Engineer: A tryptophan stands out in this mostly helical site on a winged helix-turn-helix transcriptional regulator from Streptomyces.

The target sequence is: MTRKRARDTDVCGVTAAVAVIDGKWKTLLLWLLEAGPHRPGELRRKIPDISEKVLTQALREMESDELVHREVHDVVPPKTVYSLTEEGRALSAALAPVAAWGHRRIDRLVAERVVPS

The starting binder, a nanobody, is: QVQLVESGGGLVQAGGSLRLSCVVSGSISSLNYVGWYRQAPGKQRELVAAIFGASSTYYVDSVKGRFTISKDNAKKTVYLQMNSLKPEDTADYFCNLRSFLGEYTNVWGQGTQVTVSS

Structure prediction before any mutation:
Amino acid sequence: MTRKRARDTDVCGVTAAVAVIDGKWKTLLLWLLEAGPHRPGELRRKIPDISEKVLTQALREMESDELVHREVHDVVPPKTVYSLTEEGRALSAALAPVAAWGHRRIDRLVAERVVPS
Amino acid sequence: QVQLVESGGGLVQAGGSLRLSCVVSGSISSLNYVGWYRQAPGKQRELVAAIFGASSTYYVDSVKGRFTISKDNAKKTVYLQMNSLKPEDTADYFCNLRSFLGEYTNVWGQGTQVTVSS
């Protein structure tokens, strides 16, 4: 049997999208940055549980995946600002129906925690 | 304490328009989801339209092209513009606010009735 394995070269679009928002924080960062450019300190204040190291790594990974743009202003001290790219905004918009599905799931799971007597 | 008050419901003939308003009061530190839901008699509450983040919108298929959700952050108000209304749009309409950052909040208004006559 000489059939070429489609799985080795077959990348599902959903799998590709999930790969770039992998981890705990990237979807939150996408949606915060949809509101506009942010400095890292502003993001940390809005996500108090994230460490500076984890935030920096997540933002650099998102930059590498072309979801965010990092601009460094040549002032003293240097000022770094993150914003969404066009691709980041497109991904954020594409996640809206997924978020709607998730909210229905959250509502069901919360209702199930209230045990009828 | 965050509270939501809906208004703008009423009786309208099919093909008509209504604009619903949802005024948000209280201290809001982070607001990443606002939505309109509806519940017809004998049915479960269902999502109609939502804004996720700053401007990403979602509409259930049955209202696409007819309904528009919007918000005015300065007035702390969420709107649902409802055009080309149909009898099947008849329901109680509820505003929903959820915060997913730094603070857990899932707040509902008490609703405003929309009745569309044929």

How do they meet?

Analyst: All structures and binding effects here come from computation, not from experiment. Numbering runs sequentially along each chain, without an antibody scheme. That tryptophan, target Trp31, touches binder Phe52 in CDR2 and Phe100 in CDR3. Around it the target offers Leu28, Leu32 and a patch formed by Ala96, Pro97, Ala99 and Ala100, along with polar Glu34, His103 and Asp107. Each step changes the best binder so far, the incumbent.

Engineer: What does S56W do in CDR2?

Analyst: It is predicted to destabilize the complex, so the starting design stays. Binder Ser56 hydrogen-bonds to target Glu34. Tryptophan removes that hydroxyl and adds a large ring, either of which could matter, but the variant has no reliable pose to inspect.

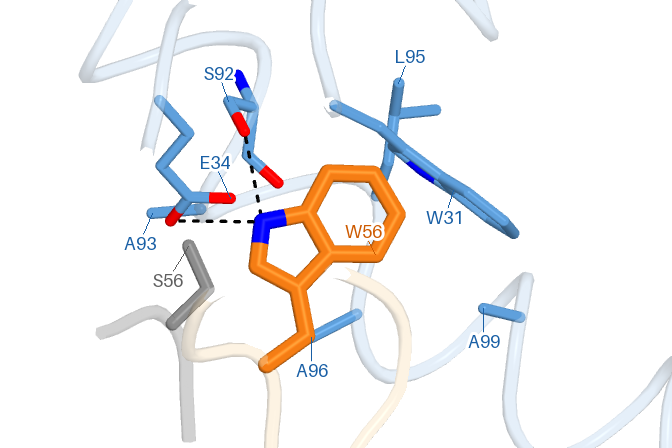
S56W near target Trp31, Glu34 and Ser92, with the old side chain gray, the new one orange and target residues blue. Dashes in these pictures mark polar contacts in a single prediction; the text follows the consensus of the predictions, so the two can differ.

Engineer: And Y33F+F52I+F100D, across the three CDRs?

Analyst: Computed binding goes down, and the changes are dropped. In the incumbent, Tyr33 rests against target His103, Phe52 spans target Trp31, His103 and the alanine patch, and Phe100 covers target Leu28 and Trp31. Aspartate plausibly suits that nonpolar surface poorly, but the new placement is uncertain and no change is isolated.

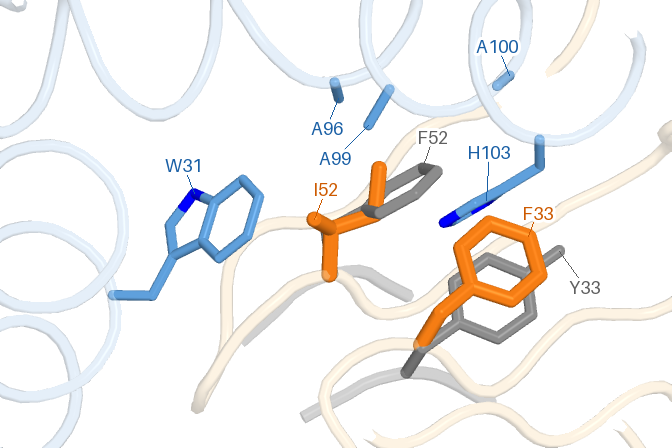
F52I+Y33F with target Trp31, Ala96, Ala99, Ala100 and His103.

Engineer: What about lysines in CDR1 and CDR3, Y33K+L101K?

Analyst: That is a large predicted loss, so the incumbent holds. Binder Tyr33 lies against target His103, and binder Leu101 against target Leu28 and Leu32. Burying positive charge in either place may be costly, though the model cannot place the lysines with confidence.

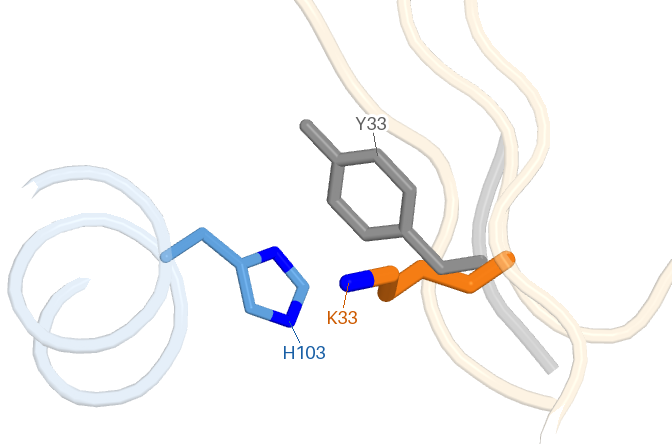
Y33K beside target His103, with the variant laid onto the earlier design's pose.

Engineer: How does F52Y+Y58L+R98Y fare?

Analyst: It is predicted to be strongly deleterious and is discarded. Besides adding a hydroxyl to binder Phe52, it replaces CDR2 Tyr58, which covers target Ala96, Pro97 and Ala100, and CDR3 Arg98, which forms a salt bridge with target Asp107. Packing and charge pairing could both suffer, but no trustworthy pose shows how.

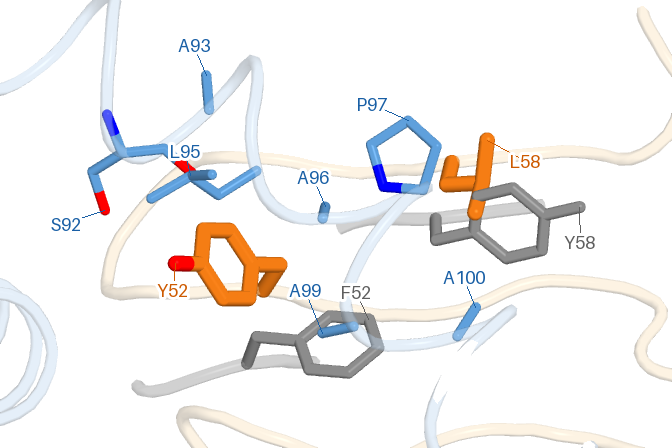
F52Y+Y58L with target Ala96, Pro97, Ala99 and Ala100.

Engineer: And F52N+Y58I+F100V?

Analyst: A predicted loss, leaving the incumbent in place. Binder rings that cover target Leu28, Trp31 and the alanine patch all become smaller side chains, one of them polar. Too much nonpolar coverage may disappear at once, although the new arrangement is unresolved.

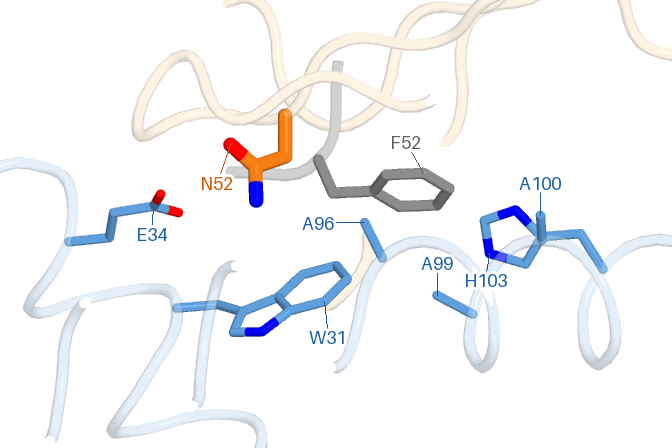
F52N near target Trp31, Ala96 and His103, with the variant overlaid on the earlier design's pose.

Engineer: What happens with Y33L+T57I?

Analyst: The pair is predicted to be neutral and is not kept. Binder Leu33 leans on target His103 as the tyrosine does, while binder position 57, in CDR2, only grazes target Ala96 with either side chain. An aromatic ring therefore seems dispensable at position 33.

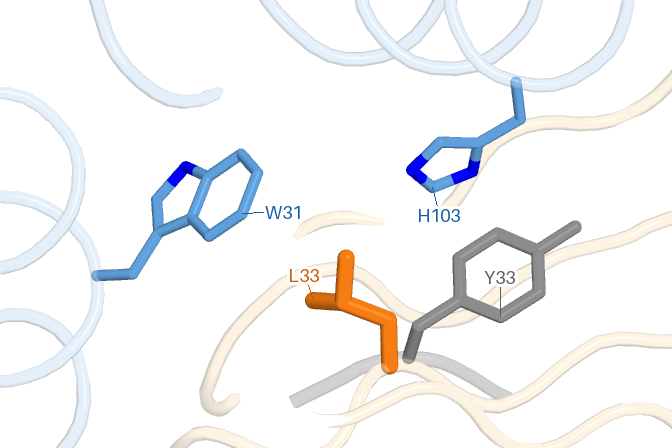
Y33L with target Trp31 and His103.

Engineer: What about R98N alone?

Analyst: Computed binding goes down, so arginine stays. Binder Arg98 lies along target His103 and pairs with target Asp107. Asparagine is shorter and uncharged, which suggests that reach, charge or both matter here, though its own contacts are uncertain.

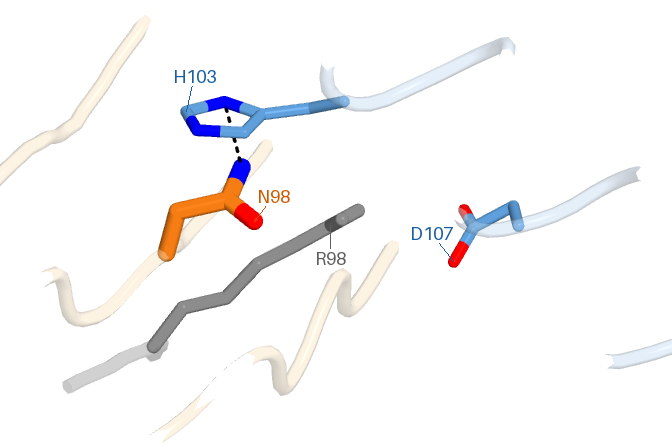
R98N with target His103 and Asp107.

Engineer: And S56T?

Analyst: It is predicted to stabilize the complex and becomes the incumbent. Binder Thr56 keeps serine's hydrogen bond to target Glu34, adds a backbone hydrogen bond to it, and also bonds to target Ser92. Threonine retains the hydroxyl, and its branching may steady the loop. Elsewhere, binder Leu31 picks up target Leu32, while binder Leu101 moves from that leucine to target Ile47.

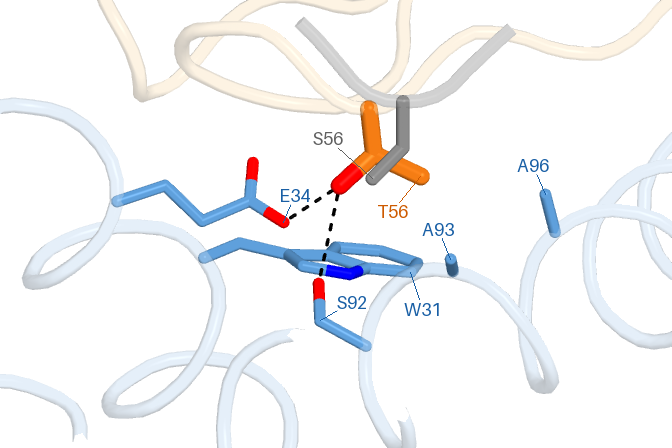
S56T with target Trp31, Glu34, Ser92 and Ala96.

Engineer: What does S30D+S55H do?

Analyst: It brings a predicted gain, and both changes carry forward. In CDR2, His55 preserves serine's backbone hydrogen bond to target Glu34 and now also presses against that residue. In CDR1, Ser30 skims target Trp31 and Leu32, and Asp30 just as lightly skims target Leu32 and Ala35. The added packing could help, but the two effects cannot be separated.

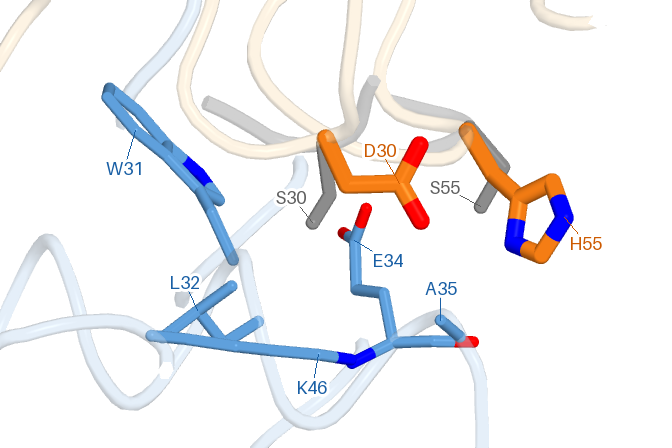
S55H+S30D with target Leu32, Glu34, Ala35 and Lys46.

Engineer: How about G53A, in CDR2?

Analyst: Computed binding stays about level, and the incumbent is unchanged. Binder Gly53 hardly reaches target Trp31, whereas alanine's methyl sits against it. Binder Asp30 also gains contact with target Ala35, but binder Asn106 loses a hydrogen bond to target Asp107, so the effects may cancel.

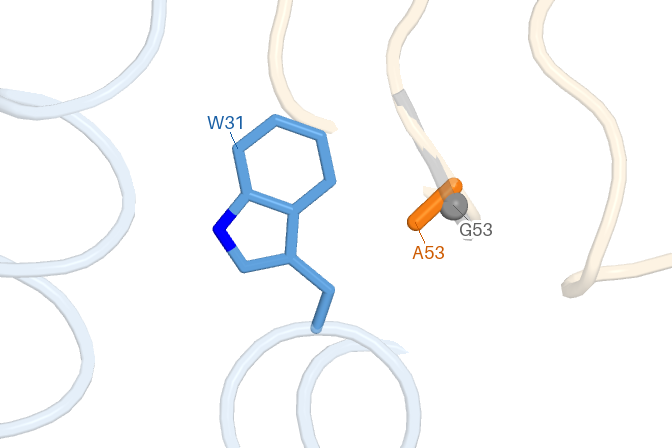
G53A beside target Trp31.

Engineer: And Y33Q+G53A+L101Y?

Analyst: This combination is predicted to be beneficial and takes over as incumbent. Binder Gln33 hydrogen-bonds to target His103 in place of tyrosine's packing, and binder Ala53 nestles against target Trp31 and Glu34. Binder Tyr101 keeps target Leu28 and trades Ile47 for Leu32 and Lys46. Binder Leu31 loses target Leu32, and binder Asn106 loses its bond to target Asp107. Since G53A alone is neutral, the gain probably needs at least one of its companions.

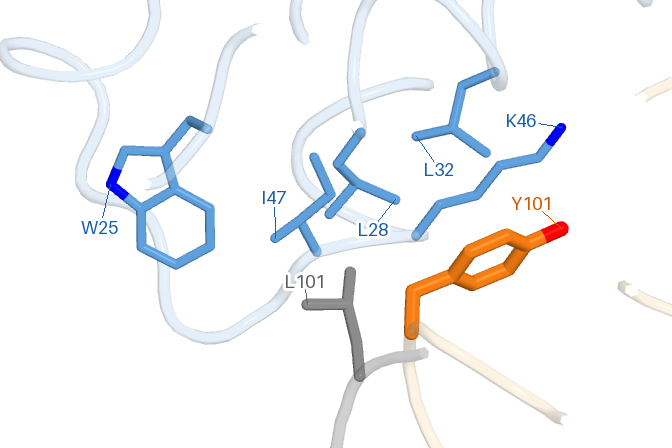
L101Y with target Trp25, Leu28, Leu32, Lys46 and Ile47.

Engineer: What comes of A53N+T56M?

Analyst: Computed binding goes down sharply, and neither change is kept. Binder Ala53 fits against target Trp31 and Glu34, while binder Thr56 bonds to Glu34 and touches target Ala96. Asparagine may crowd the first spot, and methionine has no hydroxyl for the second. Without a dependable pose, both remain inferences.

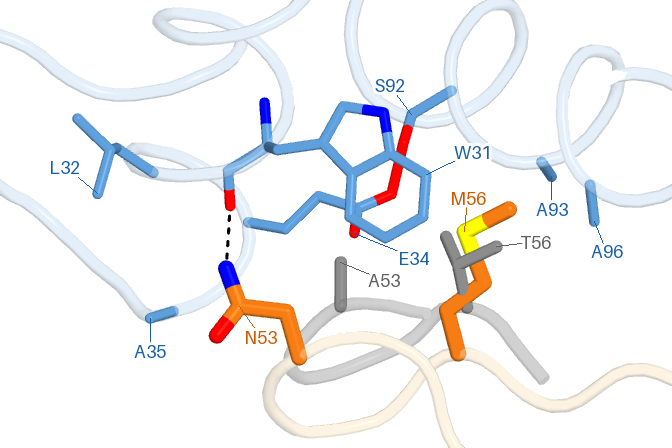
T56M+A53N with target Trp31, Glu34, Ser92 and Ala96.

Engineer: And N106S, in CDR3?

Analyst: It is predicted to be neutral, so asparagine remains. In this incumbent, Asn106 only brushes target Ile106 and Asp107, and serine only brushes Asp107. Binder Phe100 gains target Leu32, and binder Tyr101 shifts from target Leu32 and Lys46 to Trp25 and Pro48, with no evident net benefit.

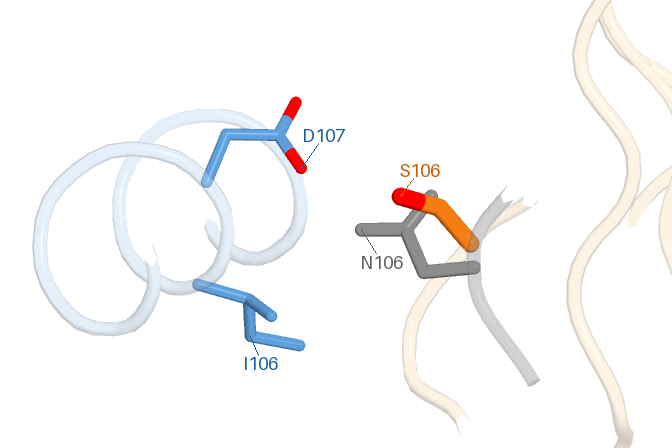
N106S with target Ile106 and Asp107.

Engineer: What about F52L+F100I?

Analyst: Computed binding goes up, making this the incumbent. Binder Leu52 keeps target Ala96 and Ala99 but gives up Trp31, Ala100 and His103. Binder Ile100 keeps target Leu28 and gives up Trp31. These reduced contacts do not explain the gain.

Smaller side chains may let the loops settle differently: binder Asp30 now forms a salt bridge with target Lys46, binder Leu31 regains target Leu32, and binder Tyr101 leaves those two target residues for Trp25.

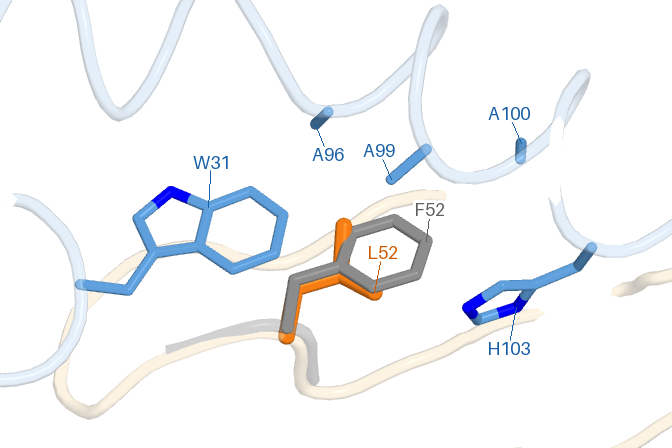
F52L with target Trp31, Ala96, Ala99, Ala100 and His103.

Engineer: How does L31D+T56N fare?

Analyst: It is predicted to destabilize the complex greatly and is set aside. In CDR1, Leu31 rests on target Leu32 and Lys46, whereas aspartate finds no lasting partner. Binder Asn56 bonds to target Ser92 and its backbone instead of Glu34, and binder His55 loses its hold on Glu34 too. Both the lost packing and the released glutamate may contribute.

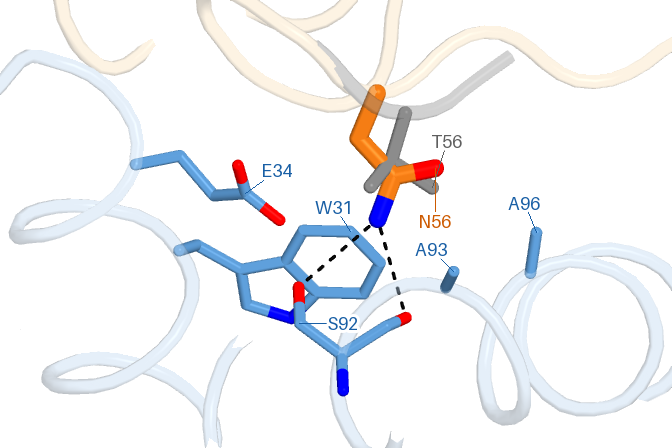
T56N with target Trp31, Glu34, Ser92 and Ala96.

Engineer: And E103G, in CDR3?

Analyst: There is essentially no predicted change, so the incumbent stands. Neither glutamate nor glycine at binder position 103 holds a steady target contact. Binder His55 and Thr56 gain hydrogen bonds to target Arg89, a reminder that extra modelled bonds need not mean an improvement.

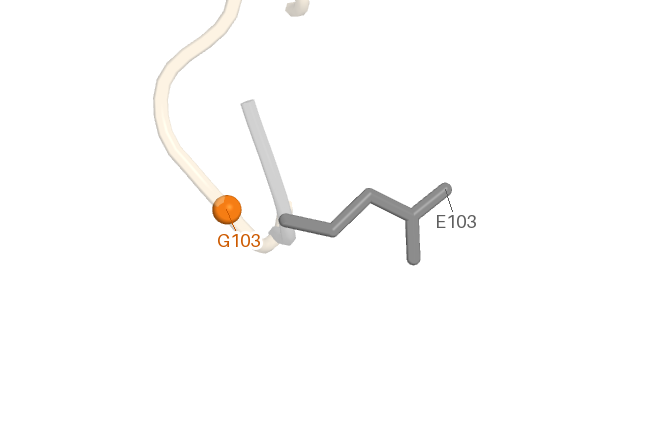
E103G, with no target residue close enough to be drawn.

Engineer: Which design is best overall?

Analyst: The one carrying S30D+Y33Q+F52L+G53A+S55H+S56T+F100I+L101Y. It shows a large predicted gain over the start, with a confidently modelled interface.

Its sequence is: QVQLVESGGGLVQAGGSLRLSCVVSGSISDLNQVGWYRQAPGKQRELVAAILAAHTTYYVDSVKGRFTISKDNAKKTVYLQMNSLKPEDTADYFCNLRSIYGEYTNVWGQGTQVTVSS

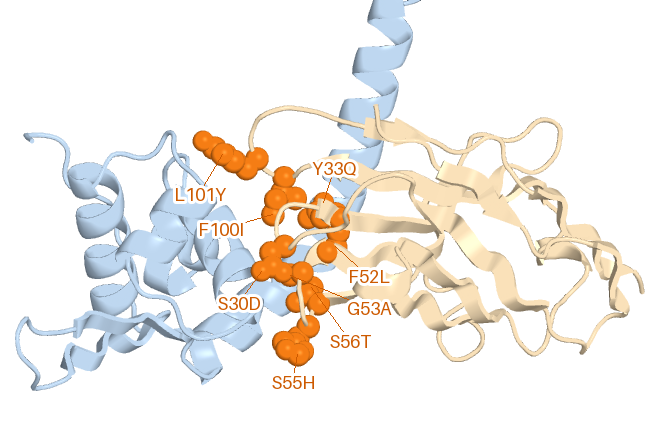
The whole final complex, with the target pale blue, the binder pale orange and side chains that differ from the start as orange spheres.

Engineer: So what does this target want from a binder?

Analyst: The predictions favor a CDR2 that holds target Glu34 through binder His55 and a small hydroxyl side chain at 56, where threonine is the only change to give a gain alone. They also favor binder Arg98, long and positive, opposite target Asp107. Binder Gln33 and framework Tyr37 supply hydrogen bonds to target His103.

For packing, the favored binder sets small Ala53 against target Trp31, and Leu52, Tyr58 and framework Leu47 over the alanine patch. Binder Leu31 and Ile100 cover target Leu32 and Leu28 respectively, so nonpolar side chains serve at 52 and 100 without being aromatic. In the final model, binder Tyr101 stretches from target Trp25 and Leu28 to the loop at Ile47 through Asp49, hydrogen-bonding to Asp49, and binder Asp30 pairs with target Lys46.

The predictions disfavor losing the binder's hydroxyl at 56 or its arginine at 98. More tentatively, because these changes come only in combinations, they argue against charges at binder positions 31, 33, 100 and 101, asparagine at 52 or 53, and shrinking Tyr58.